User: The target is a bacterial polyphosphate glucokinase: MKILTIDVGGTNIKAKIEGPEDRRKFPSGPDMTPGKMVEGVLEMTKDWEYDVISIGFPGIIKEEKVITEPKNLGEGWKDFDFGQAFGKPIKIINDAAMQALGSYSGKGVLLFLGFGTGLGSAIVVDGKVLPMELAHLSYRKGTFEDYLGYRGLEAMGQEKWQRHVHAVVERFQAAFLPDDIVLGGGKSKYITDVPLGCRLGNNKLAYEGGFRLWK

The starting design is a 90-residue minibinder: MSEFDFNVLVPNGYYQNYLAAVAAGDTELAEVYLGLFKRAIPHFKRELARLKAEGYSDADIYDLLSSDELKQQYLDVLANIEKVEREDNQ

Predicted complex (target, then binder):
């Protein structure tokens, strides 16, 4: 069984087939609809042979469905039937959850925090990824996302932002009691003093997460 | 929300997700959430003990919580800890 993993992003749509081949991508943007994404992926991967598809999506997933329209993509994502559109079996999860699953060591409780435009989060335990939405919970004068997302990084600068990363990690260690904390996402590169008990993520592990979703 | 608010929110969320998984018949997911709730019990008790050692009464601890919703969640966590510990002893 060969698995294709699709990473749906606001800048690019990326896909990787299980095996040695490099990932491929094409531009995304505010006009990217699910139909265009499906057409683009099928064309881009027409020389690949795969049996099933994993999709990492930048939004809330419930019962294998997108339940809210994403802010950085086009319309039509809510309740879209990817299985019918691709003509293949589909599993879809949140993009942070997919990276979390790929980053999981195989034992204990993993907490994943994704630092990007916003704040992604997920827990993995016993190989099972648990969806979690921490971004909009109140923190100081705003939300966790207001401080830890790109807007917070831009507003405060790296030094102050990183102090909030440390403070929030300490709070989450106390509350979630994880055995492992992975700090991922594109803005994790600005974490130059990695908090105790944490490790930096690798965005390529999102594809491993998509593969693990079927195993 | 305060640190203590969050220390109530998280275990309450685990237990509520446990109940939802039970209602959906998802036994594997239910066991995962119940396990996470149980994992939190010793830590939650240590935090309460620390606050009491600092001089907080039970009423003071309750009043630390930022909203009526969190106050209710706190009472629910306490009750659900007792329920889980009683069931483990049967």
């Amino acid at each position: 069984m060969k698995i294709l993993t699709i990473d749906v992003g606001g800048t690019n749509i990326k896909a990787k087939i299980e095996g040695p081949e490099d990932r491929r991508k094409f531009p995304s943007g505010p006009d990217m609809t699910p139909g265009k994404m499906v057409e683009g992926v099928l064309e881009m991967t027409k020389d690949w042979e795969y049996d099933v598809i994993s999709i990492g999506f930048p939004g809330i997933i419930k019962e294998e469905k997108v339940i809210t329209e994403p802010k950085n993509l086009g319309e039509g994502w809510k309740d879209f039937d990817f299985g019918q559109a691709f003509g293949k079996p589909i599993k879809i999860i949140n993009d942070a959850a997919m990276q979390a699953l790929g980053s999981y060591s195989g034992k204990g409780v993993l907490l994943f925090l994704g630092f990007g435009t916003g704040l992604g989060s997920a827990i993995v335990v016993d190989g099972k990824v648990l969806p979690m939405e921490l971004a909009h919970l109140s923190y100081r004068k705003g939300t966790f996302e207001d401080y830890l997302g790109y807007r917070g990084l831009e507003a405060m600068g790296q030094e102050k932002w990183q102090r909030h990363v440390h403070a929030v990690v300490e709070r989450f260690q106390a509350a979630f009691l994880p055995d492992d904390i992975v700090l991922g996402g594109g803005k994790s590169k600005y974490i130059t003093d990695v908090p105790l008990g944490c490790r930096l993520g690798n965005n390529k592990l999102a594809y491993e997460g998509g593969f693990r979703l079927w195993k | 929300m305060s640190e203590f608010d969050f220390n109530v929110l998280v275990p309450n969320g685990y237990y509520q997700n446990y109940l939802a998984a039970v209602a959906a018949g998802d036994t594997e997911l239910a066991e995962v959430y119940l396990g996470l709730f149980k994992r939190a019990i010793p830590h939650f008790k240590r935090e309460l003990a620390r606050l009491k050692a600092e001089g907080y009464s039970d009423a003071d601890i309750y009043d630390l919580l930022s909203s009526d919703e969190l106050k209710q969640q706190y009472l629910d966590v306490l009750a659900n800890i007792e329920k889980v510990e009683r069931e483990d002893n049967q």

How does it sit on the target?

Advisor: All structures and binding outcomes here are computed predictions, with no experimental measurement behind them. The binder's M1, in the N-terminal loop, hydrogen bonds through its backbone to target S138 and R171. Along binder helix 1, F6, L9, V10 and Y14 face a mostly nonpolar target surface that includes I123, L137, F144, F172, A175 and F176. On helix 2, E28, V32, Y33 and L36 meet the target's strands, while R39 and H43 reach the target stretch from A174 to D179.

User: With that as the baseline, what does F6D do?

Advisor: Binder F6 rests against target F144, R171, F172, A175 and F176. With aspartate, predicted binding is weaker, so F6 stays. The candidate has no reliable placement, probably because burying a charge among aromatic rings is costly.

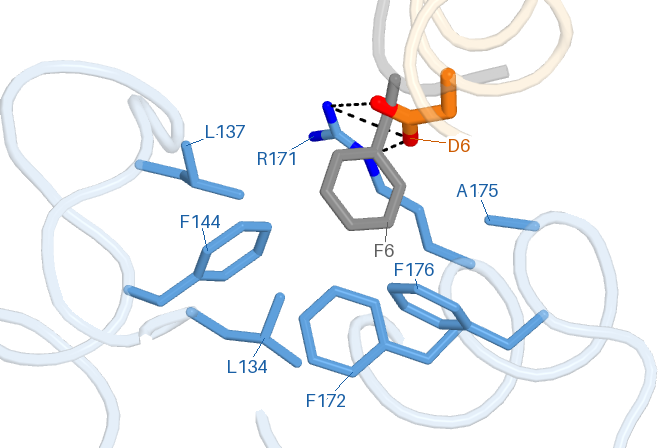
Binder swap F6D, with the old side chain gray, the new one orange, and target residues including F144, F172 and F176 blue. Only one of the repeated predictions is pictured each time, with dashes for its possible hydrogen bonds; a bond that most other predictions lack is treated as absent in the text.

User: What about R39M?

Advisor: Binder R39 lies against target V109, hydrogen bonds to the L177 backbone and forms a salt bridge with D179. Computed binding goes down sharply, and the baseline stands. The binder's position becomes uncertain. Methionine is long and flexible too, but likely cannot replace arginine's charge and hydrogen bond donors.

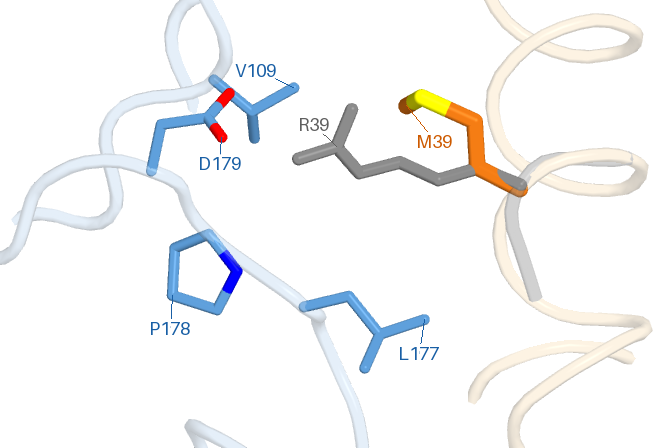
R39M laid onto the baseline pose, beside target V109, L177 and D179.

User: And E3N?

Advisor: Binder E3, early in helix 1, only grazes target R171. The modelled interaction gets much stronger, and N3 joins the baseline. The asparagine hydrogen bonds to R171. Although glutamate has the complementary charge, the shorter amide may fit the local geometry better.

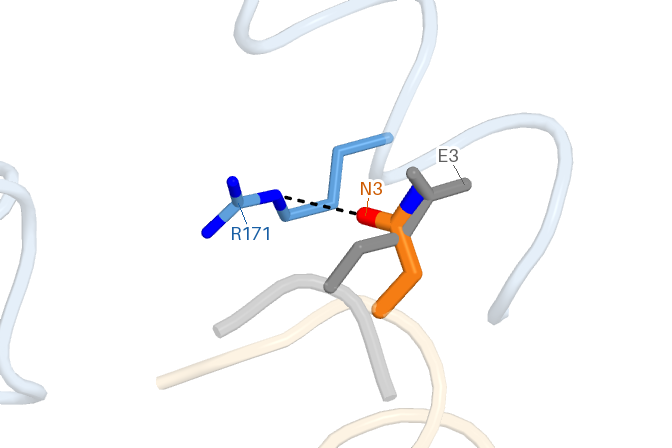
E3N beside target R171.

User: How does L9E fare?

Advisor: Binder L9, in helix 1, leans on L137 in a target loop. This candidate is expected to be a much weaker binder, so leucine stays. Glutamate hardly reaches L137, and binder M1 loses a backbone hydrogen bond to target S138. Replacing a hydrophobic contact with a charge may also unsettle the nearby N-terminus.

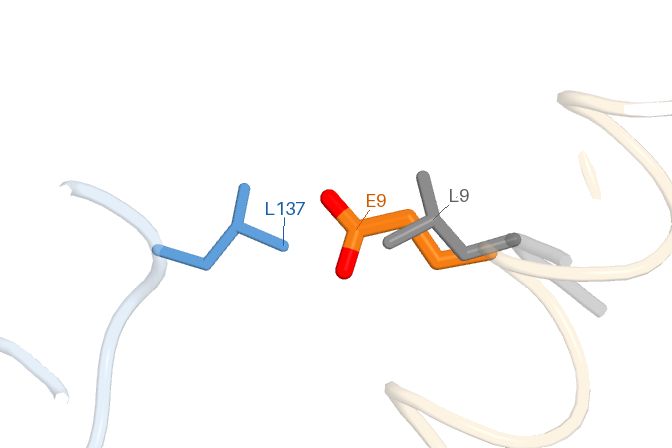
L9E beside target L137.

User: What happens with F6L?

Advisor: In the current baseline, binder F6 contacts target L137, F144, R171, F172 and A175. Predicted binding is stronger with leucine, which is carried forward. L6 keeps R171, F172 and A175, while binder M1 gains a backbone-to-backbone hydrogen bond with target S138. A smaller hydrophobic side chain plausibly covers enough of the patch while letting the N-terminus settle.

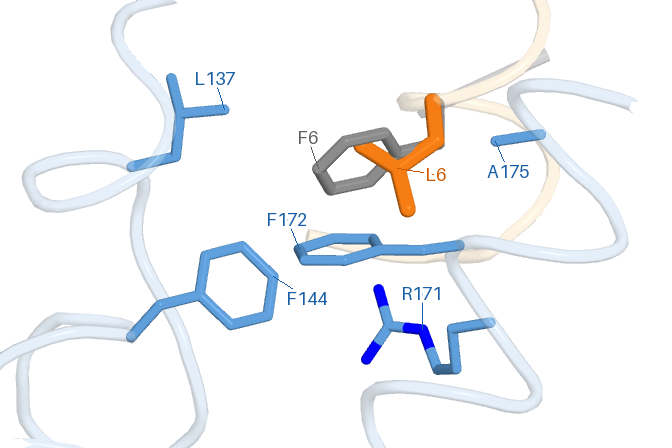
F6L among target L137, F144, R171, F172 and A175.

User: What does R39W do?

Advisor: Binder R39 still engages target V109, the L177 backbone and D179. The modelled interaction gets far weaker, so arginine remains. No dependable bound arrangement emerges. Tryptophan, like methionine, cannot form the salt bridge, which suggests that bulk is no substitute for charge here.

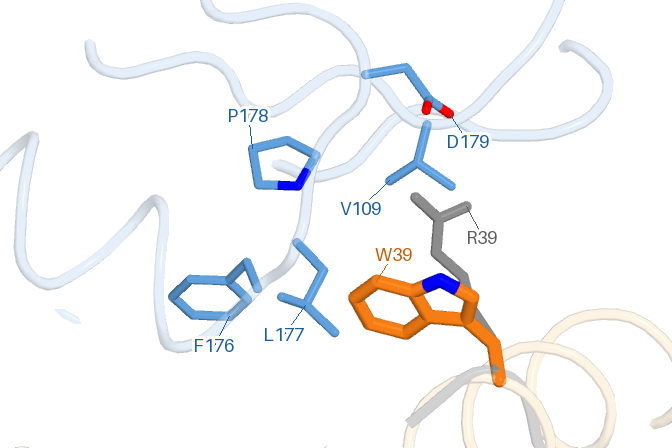
R39W laid onto the baseline pose, near target V109, F176, L177 and D179.

User: How about V10M?

Advisor: Binder V10, in helix 1, sits against A175 and F176 at the end of a target helix. Computed binding goes down steeply, and valine is kept. Methionine retains F176 but loses A175, so compact, branched valine seems to fit this spot better than a long chain.

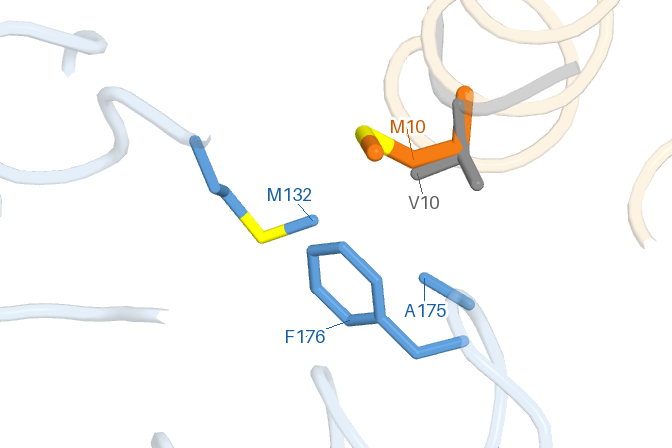
V10M with target M132, A175 and F176.

User: And M1S?

Advisor: Binder M1 rests on target L137, and its backbone hydrogen bonds to S138 and R171. Predicted binding is much weaker, leaving the baseline unchanged. Serine merely brushes R171, although binder H43 gains contact with target A174. The methionine side chain probably holds the terminus where its backbone can make those bonds.

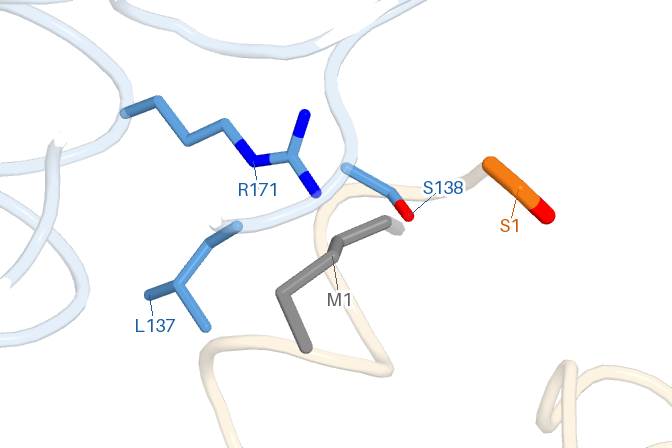
M1S with target L137, S138 and R171.

User: What comes of L36V?

Advisor: Binder L36, in helix 2, lightly touches V109, V125 and L130 on the target's strands. The candidate is expected to be a far weaker binder and is set aside. It cannot be placed with confidence. Such light contacts do not readily explain the loss, though valine's shorter reach and lower helix propensity may contribute.

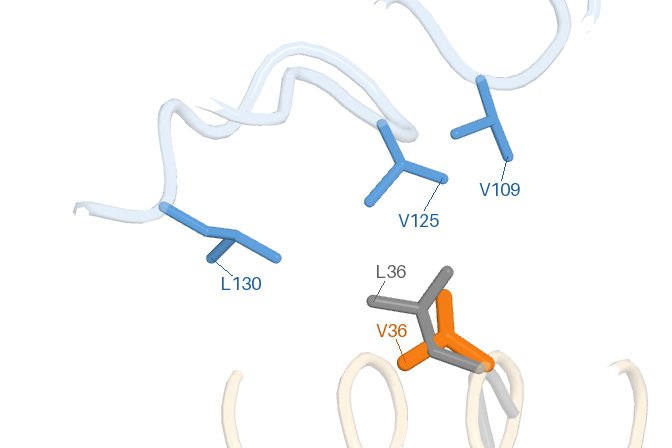
L36V laid onto the baseline pose, facing target V109, V125 and L130.

User: What about L6Q?

Advisor: Binder L6 nestles against target R171, F172 and A175. With glutamine, computed binding goes down a long way, so L6 stays. The docking is unreliable, as it is with aspartate. Glutamine is neutral and near leucine in size, which points to polarity as the shared problem.

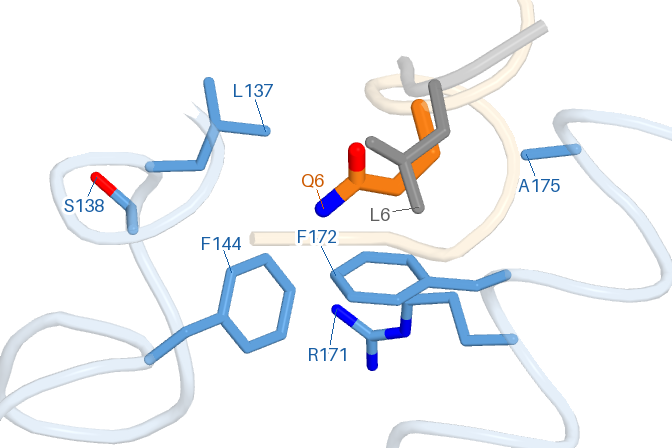
L6Q among target residues including F144, R171, F172 and A175.

User: How does Y14I do?

Advisor: Binder Y14, in helix 1, skims target I123 and F176. The modelled interaction gets much weaker, and tyrosine is retained. The candidate finds no clear pose. Tyrosine's faint contacts leave this unexplained, though its ring might support the binder's own structure.

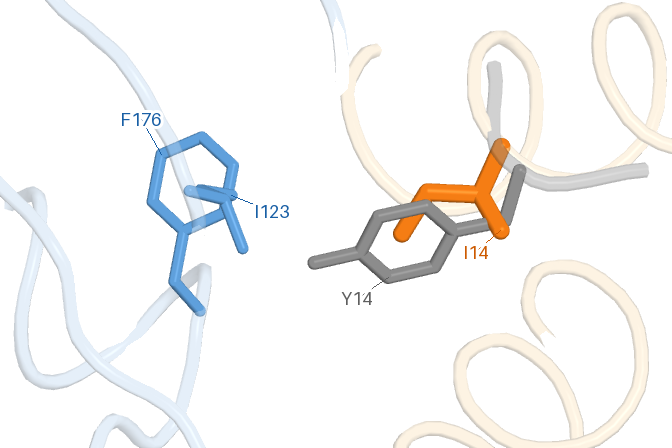
Y14I beside target I123 and F176.

User: And N7L?

Advisor: Binder N7, in helix 1, makes only glancing contact with target A174 and A175. Computed binding goes up, and L7 enters the baseline alongside N3 and L6. Leucine itself just grazes A174, but binder R39 gains a hydrogen bond to the target's F176 backbone and contact with L177. The benefit may be indirect, with helix-favoring leucine steadying how the binder sits.

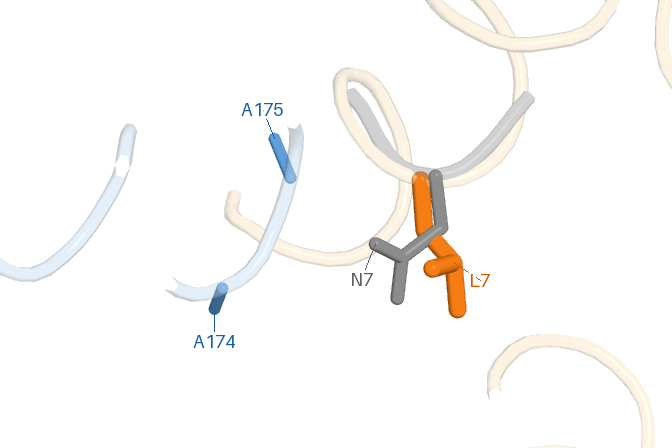
N7L beside target A174 and A175.

User: What does M1S do on this baseline?

Advisor: Binder M1 still touches target L137 and bonds through its backbone to S138 and R171. Predicted binding is again far weaker, so methionine stays. S1 has no lasting target contact. Binder S2 gains a hydrogen bond to target R171 and binder N3 presses against that arginine, but binder R39 loses its bond to target F176 and its packing against L177. The new contacts apparently cannot replace an anchored terminus.

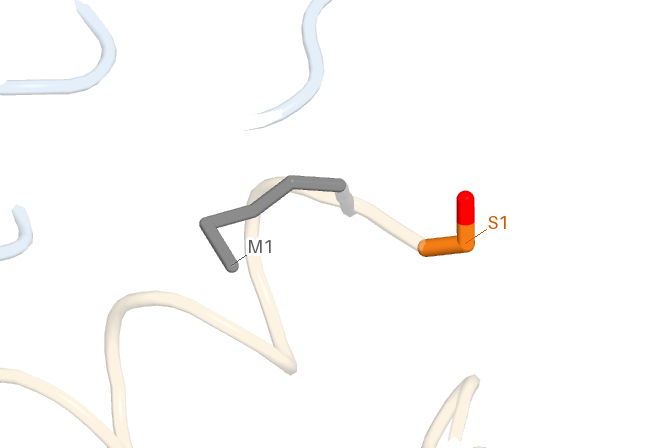
M1S with the baseline binder laid onto the new pose, and no target residue near enough to draw.

User: What happens with Y14D?

Advisor: Binder Y14 remains in slight contact with target I123 and F176. This candidate is expected to be a much weaker binder, and the baseline holds. Its placement is uncertain. A charge probably suits these nonpolar neighbors poorly, but since isoleucine also loses, the missing tyrosine ring may matter more.

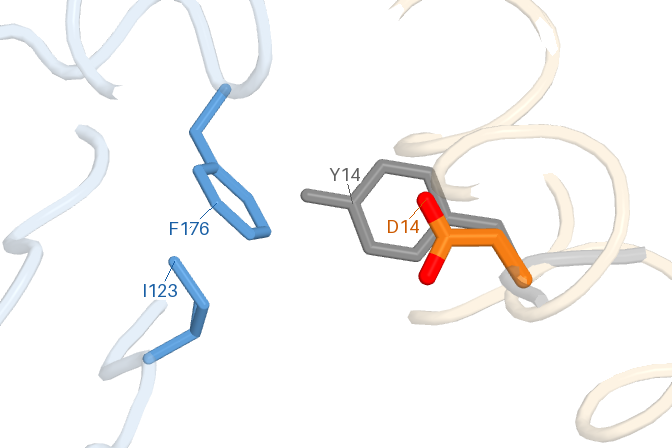
Y14D laid onto the baseline pose, near target I123 and F176.

User: And M1Q?

Advisor: Binder M1 lies on target L137, with backbone bonds to S138 and R171. The modelled interaction gets far weaker, and the swap is dropped. Glutamine makes no persistent target contact, binder L9 leaves target L137, and binder R39 loses its bond to target F176 and its packing against L177. Glutamine is about as long as methionine, so hydrophobic character is likely what both it and serine lack.

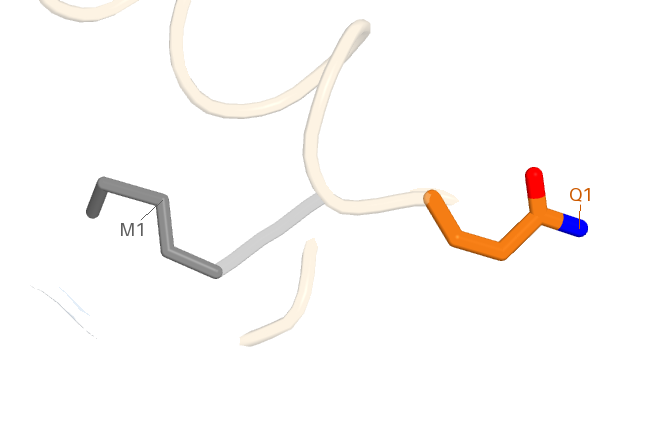
M1Q with the baseline binder laid onto the new pose, and no target residue within drawing range.

User: Where does that leave the design?

Advisor: The best candidate overall carries E3N, F6L and N7L, and its predicted binding is much stronger than the start's, with a confidently modelled interface. Its sequence is: MSNFDLLVLVPNGYYQNYLAAVAAGDTELAEVYLGLFKRAIPHFKRELARLKAEGYSDADIYDLLSSDELKQQYLDVLANIEKVEREDNQ

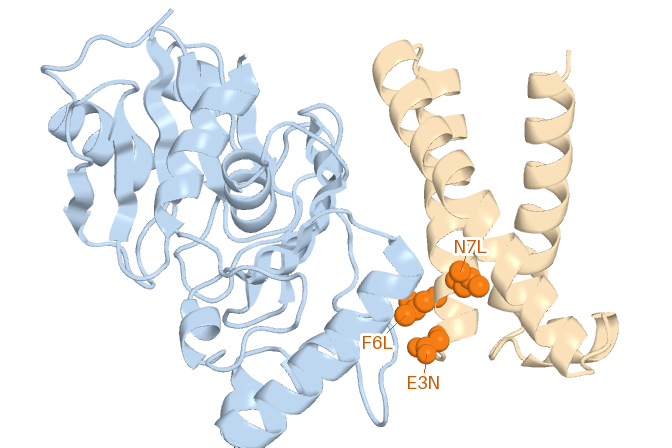
The whole final complex, with the target pale blue, the binder pale orange, and the side chains changed by E3N, F6L and N7L as orange spheres.

User: What does this target want from a binder?

Advisor: The predictions favor a hydrophobic face bordered by well-placed polar bonds. On helix 1, that means leucine at position 6 against target R171 and F172, compact valine at 10 against A175 and F176, and leucine at 9 against L137. Methionine at binder position 1 shares target L137 while its backbone bonds to S138 and R171. Asparagine at 3 also bonds to target R171, and leucine at 7 seems to help indirectly.

On helix 2, they favor arginine at 39, which pairs with target D179 and bonds to the backbone of F176 and L177. Binder E28, Y33 and H43 also meet the target, but no swap tests them.

The predictions argue against polar or charged side chains at binder positions 1, 6 and 9, a long one at 10, and uncharged ones at 39. They also favor keeping binder Y14 and L36, whose replacements sharply weaken computed binding even though their contacts look slight.